The target is a phage gp6-like head-tail connector protein from Bacillota, or possibly one domain of it: MSSADVLVECKRGMDIPDDNTEFDGVLSQKIMIVKAFARGAGVSDAMLADDLGIGMIVLGVSDLWNQESGEVKFSSAFQLFLNQLAIRSRG

The starting binder is a nanobody of 117 residues: QVQLQESGGGLVQAGGSLRLSCAASGSSFRFNVMGWYRQAPGKQRELVAVILGTRAIYADSVKGRFTISRDNAKNTVYLQMDSLRPEDTAVYYCNARLLGLLGEEYWGQGTQVTVSS

Here is the predicted structure of the unmutated complex.
């Protein structure tokens, strides 16, 4: 799954029309941050490309979207995806 | 004004089944994420299951026994609970989130599930 595909999924998950490119830059930056965080937690590239991995990224991008302080806090839903995908990455 | 209303809780014997429902009313928005949390006496509230679109994920303690599903046309989420155990006893709360710009999150009042041995 390419980063362009993940971008489209994030836009759809946040109810942003496909042809509205206003937020593409900010979304792409947040996607990179979520992927880096997940890789650091042990999620493989294969699991990041998995359908559940895309769901995790959408949640993580949304969690970052609403952060106004310098401290990032991911939701319980994101953490559940992260933990399970990290486990699946080992097997 | 958004309201989440749970139903389907009750008393059931171990090994039994219950189906929880949660309907959202008063919303002009279709929620992106819906889910179920539970809180047992003296414990912190924990995530049980969440559904994002067609993607569902479960806490390890309920995996294989519980199934989350949703009806987007009705803004309703369901939790089918099979092979119930006494440790599943808790108040179950519905949660709904609108992702992105506003990031709004809503909670139901909760429904009691009691599993007797």

The site is mostly helical, and numbering is sequential along each chain. In CDR2, binder L52 and R55 lie over target G55, while V50 and I57 meet a hydrophobic patch around target F81, flanked by framework L47. In CDR3, R97 pairs with target D63, and L99, G100 and L101 run along target S62 and W65. All structures and binding outcomes here are computed, with no measured affinities behind them. Mutations are always in the binder, and each round is compared with the reference, the best design so far.

Round 1, R55→P/G100→W, ranks worse than the starting design. Proline in CDR2 gives up the arginine's salt bridges to target E9 and D51. The CDR3 tryptophan adds packing on target G13 and M14 and a hydrogen bond to the G13 backbone. The binder shifts, however, and framework Y37 and R45 replace L47 against target L80.

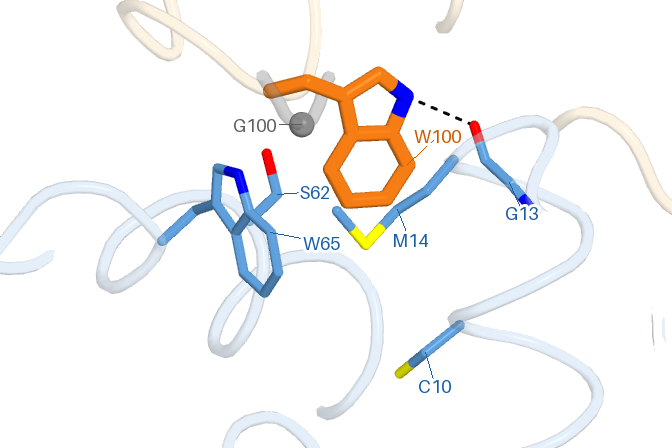
G100→W beside target G13, M14 and S62, with the old side chain gray, the new one orange and target residues blue. Throughout, dashed lines are the polar contacts of just the one model drawn; a bond that most other predictions lack is treated as absent in the text.

Round 2, R55→F/G100→Q, is predicted to bind far worse. No reliable pose emerges, so the new contacts are unknown. Phenylalanine cannot form the arginine's salt bridges, and glutamine may restrict the CDR3 backbone where glycine hydrogen-bonds to target S62. Either could contribute.

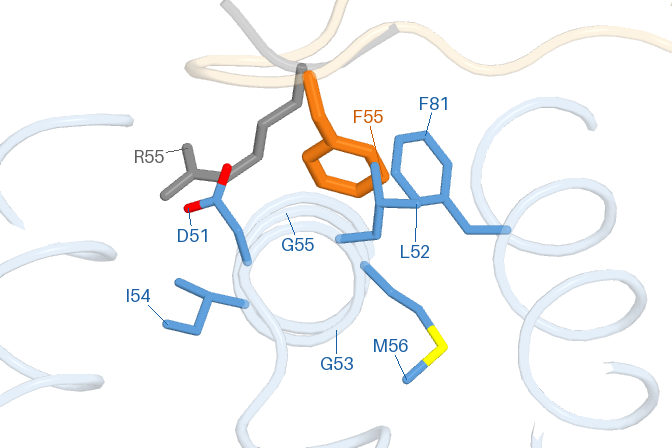
R55→F laid onto the earlier pose, near target D51, L52 and G55.

In round 3, I57→Y/G103→L leaves the ranking about level. The binder moves, and position 57 leaves target L80, F81 and Q84 to hydrogen-bond with E9 and rest on G55. In CDR3, L103 reaches target S75. These contacts may simply offset those lost, and the reference stands.

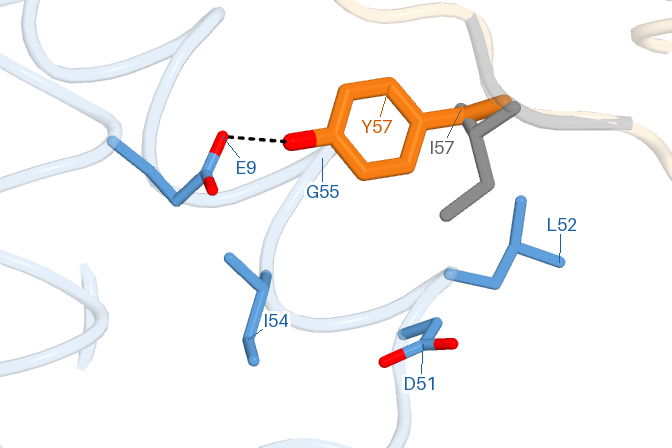
I57→Y near target E9 and G55, with the old binder laid onto the new pose.

Round 4, L99→P/G100→D, brings a predicted loss. These CDR3 positions had held target S62 through leucine packing and a backbone hydrogen bond. Their replacements only graze target N66, in a different pose. Proline's rigidity or aspartate's charge may unsettle this stretch of the loop.

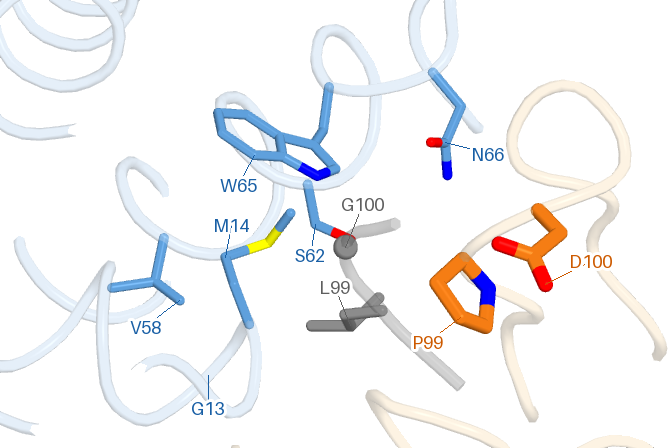
L99→P/G100→D with target S62, W65 and N66.

R55→Q/G103→D ranks far worse in round 5. The complex cannot be modelled with confidence. Neutral glutamine forfeits the salt bridges to target E9 and D51, while aspartate adds charge where glycine only brushed target N66. The two effects cannot be separated.

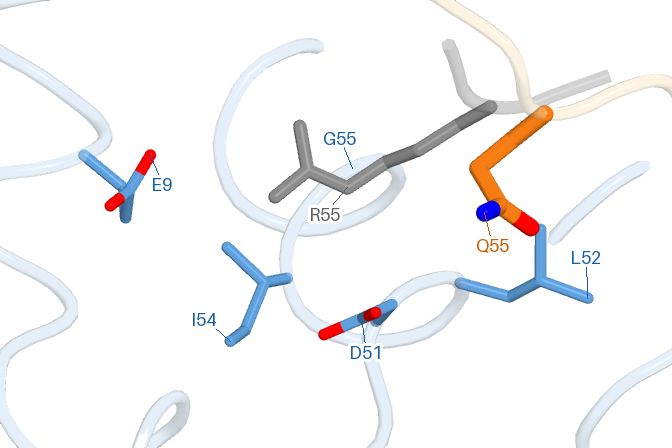
R55→Q near target E9, D51 and L52.

Round 6 tests N32→L/G103→F, which is predicted to bind worse. In CDR1, leucine packs against target G13 but cannot keep the asparagine's hydrogen bond to its backbone. F103 makes only glancing contact with target D63 and N66, so its bulk appears to add little. The binder again slides, taking L47 off the target.

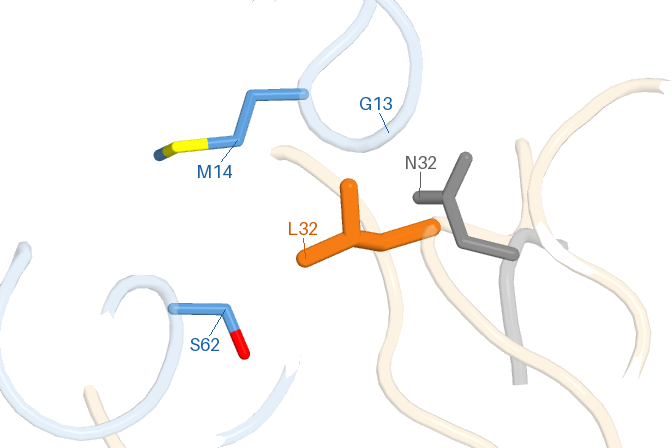
N32→L beside target G13, M14 and S62.

Round 7, L52→F/L101→N, makes no clear predicted difference. In a shifted pose, binder F52 keeps the leucine's contacts with target G55 and V58 and extends to E9 and G13. Polar N101 abandons the packing on target W65. A gain in one loop may cancel a loss in the other, and neither mutation is kept.

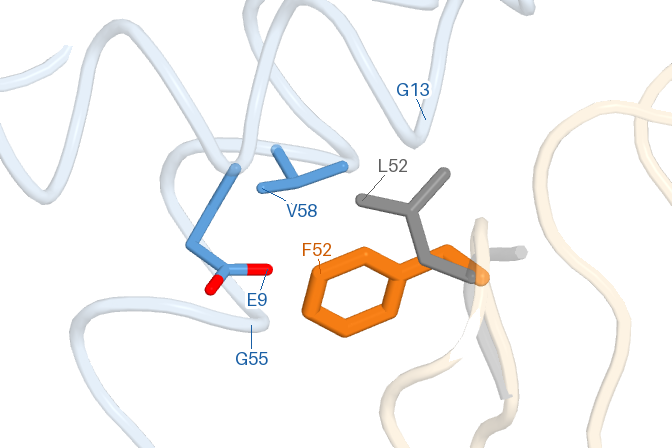
L52→F with target E9, G13, G55 and V58, the old binder laid onto the new pose.

A large predicted loss follows R97→I/G100→N in round 8. The pose is too uncertain to interpret. Isoleucine can supply neither the arginine's salt bridge to target D63 nor its hydrogen bond to S75. That is a plausible cause, but the loss of the flexible glycine could also matter.

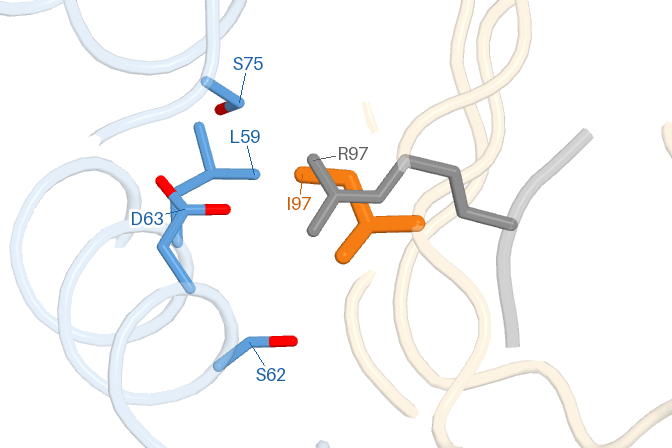
R97→I near target S62, D63 and S75.

In round 9, I57→T/L99→F ranks worse. F99 spreads beyond target S62 onto G13, M14, V58 and L59. T57 stays on target L80 and F81 but lets go of Q84, as does the backbone of binder Y58. Broader aromatic packing in CDR3 does not yield a better design in this pairing.

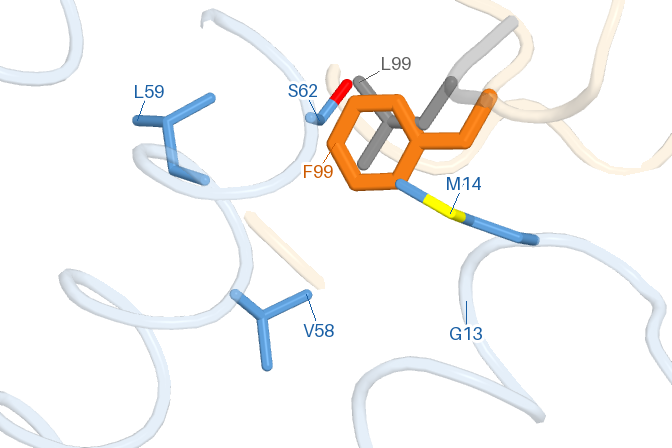
L99→F among target G13, M14, V58, L59 and S62.

Round 10, I57→Q/L98→D, is predicted to bind better and becomes the reference. Glutamine covers the same target L80, F81 and Q84 as isoleucine, and position 98 in CDR3 has no lasting target contact before or after. The differences lie nearby: binder L52 and L99 reach target L59, and the L99 backbone hydrogen-bonds to S62, while V50 loses target A77 and Y58 loses Q84. The loops may be seated better, but the contacts do not show which mutation is responsible.

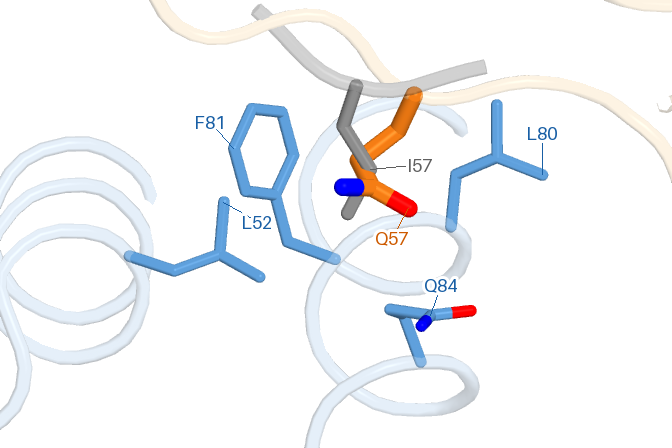
I57→Q against target L80, F81 and Q84.

With R55→W/Q57→A, round 11 gives a predicted gain, and both mutations enter the reference. Tryptophan surrenders the arginine's salt bridge and hydrogen bond to target D51, and instead packs on target L52 and R88. Alanine still touches target L80 and F81. Binder L52 also reaches F81 and the A56 backbone hydrogen-bonds to target Q84, although binder N32 and K63 lose their hydrogen bonds.

The salt bridge at position 55 is therefore dispensable in this setting. A broad indole suits a leucine and the long side chain of an arginine, and the small alanine may let CDR2 settle closer. Neither mutation is tested alone.

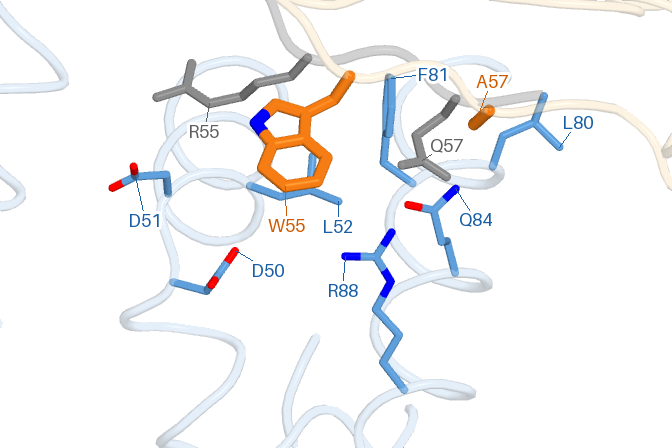
R55→W/Q57→A with target L52, L80, F81, Q84 and R88.

Round 12, M34→Y/L52→F, ranks worse than this new reference. Position 34 in CDR1 stays off the target. Binder F52 adds target V58 to the leucine's G55 and F81, and W55 gains target D51 and G55. The added packing does not explain the loss, which might arise from crowding within the nanobody.

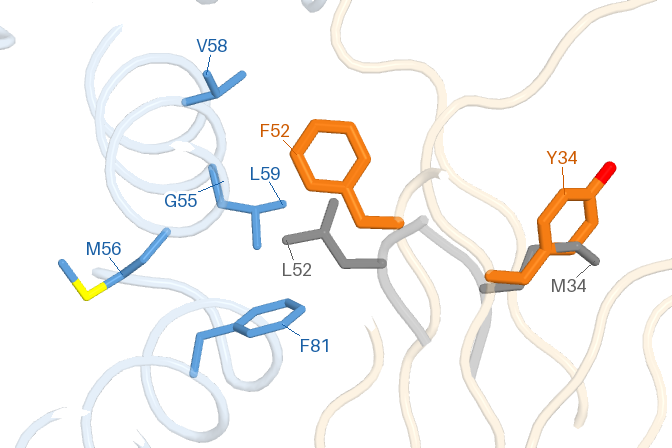
L52→F/M34→Y, with target G55, V58 and F81.

S28→R/G53→I produces a predicted loss in round 13. Neither position, in CDR1 and CDR2 respectively, holds a steady target contact before or after, so the interface offers no explanation. A branched side chain in place of glycine could strain the CDR2 turn.

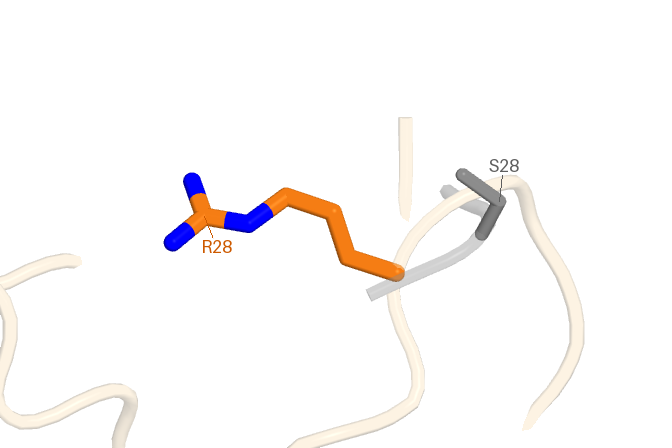
S28→R, with no target residue close enough to be drawn.

Round 14, R97→K/L101→E, is predicted to bind far worse. No dependable pose is found. In the reference, R97 bonds with target S62 and D63, and L101 lies against target I16, F23 and W65. Lysine keeps the charge but has fewer hydrogen-bond donors, and glutamate is a poor match for that hydrophobic cluster.

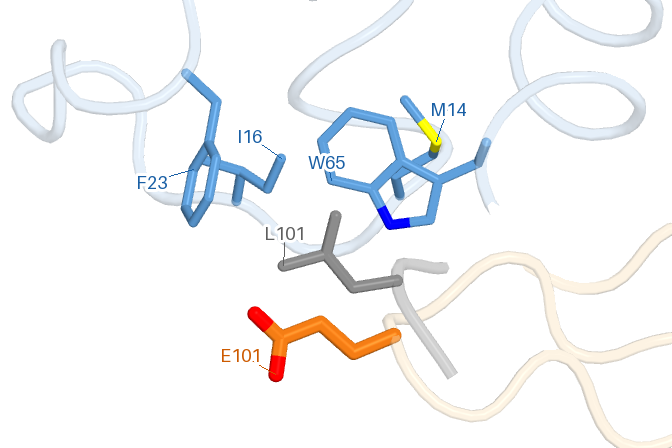
L101→E near target I16, F23 and W65.

In round 15, L52→F/R97→K ranks far worse. K97 merely skims target S75, without the arginine's bonds to S62 and D63, and the L99 backbone also loses S62. Binder F52 exchanges target F81 for V58 and L59. Because L52→F accompanies milder outcomes in rounds 7 and 12, lysine is the likelier cause, suggesting that this site needs arginine's reach and guanidinium group as well as its charge.

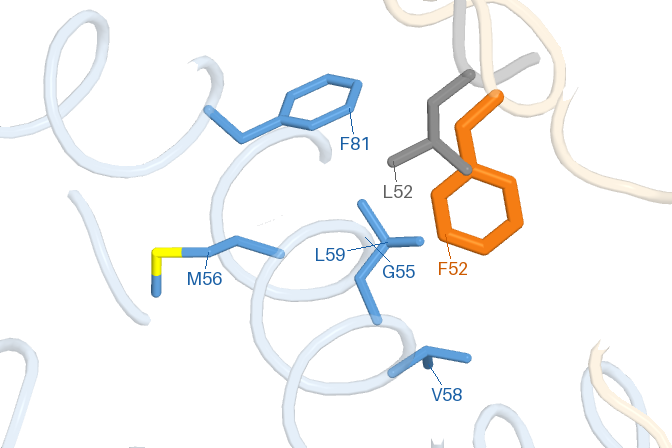
L52→F with target G55, V58, L59 and F81.

Round 16, L101→I/L102→F, ranks about the same and is not adopted. Isoleucine preserves the packing on target I16, F23 and W65 and adds M14, including a hydrogen bond between backbones. F102 loses the leucine's faint touch on target N66, and binder D98 comes near the like-charged target D15. The hydrophobic cluster appears to accept either aliphatic side chain.

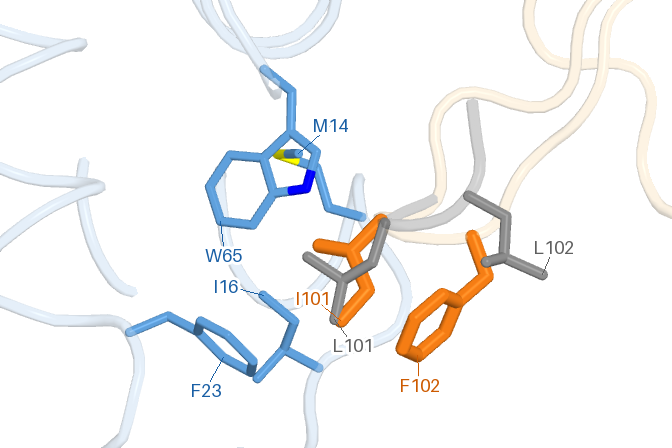
L101→I/L102→F, with target M14, I16, F23 and W65.

The best design is the reference from round 11, carrying R55→W/I57→A/L98→D. It ranks far better than the start, and its modelled interface is moderately confident.

Its sequence is: QVQLQESGGGLVQAGGSLRLSCAASGSSFRFNVMGWYRQAPGKQRELVAVILGTWAAYADSVKGRFTISRDNAKNTVYLQMDSLRPEDTAVYYCNARDLGLLGEEYWGQGTQVTVSS

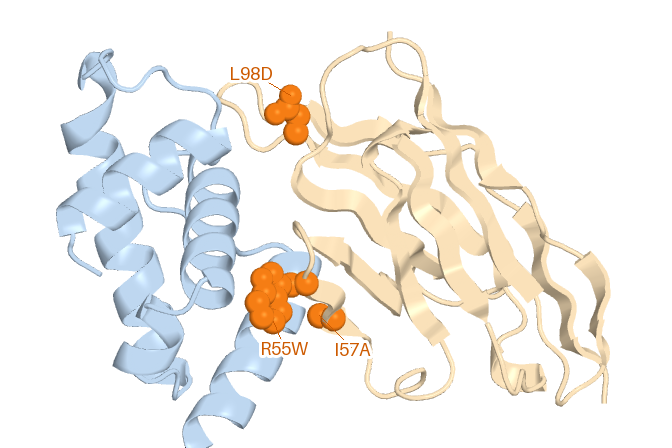
The final complex, with the target pale blue, the binder pale orange and side chains that differ from the start as orange spheres.

Against this target, the predictions favor a mostly hydrophobic CDR2 face and a CDR3 with a polar anchor. Binder L47, V50, L52 and a small A57 cover the patch around target L80 and F81, while the A56 backbone bonds to Q84. Tryptophan at 55, together with that alanine, suits target L52 and R88. In CDR3, the clearest preference is arginine at 97, facing target S62 and D63. Leucine at 99 lies on target L59 and S62, and leucine or isoleucine at 101 fits target I16, F23 and W65. D98 is retained without a direct contact.

The predictions argue against replacing R97, even with lysine, or G100, since every such variant ranks lower. Glutamate at 101 and proline at 55 or 99 are also suspect, and larger rings at 52 or 99 add contact without a predicted gain. Every mutation is tested with a partner, so these preferences for individual positions remain inferences.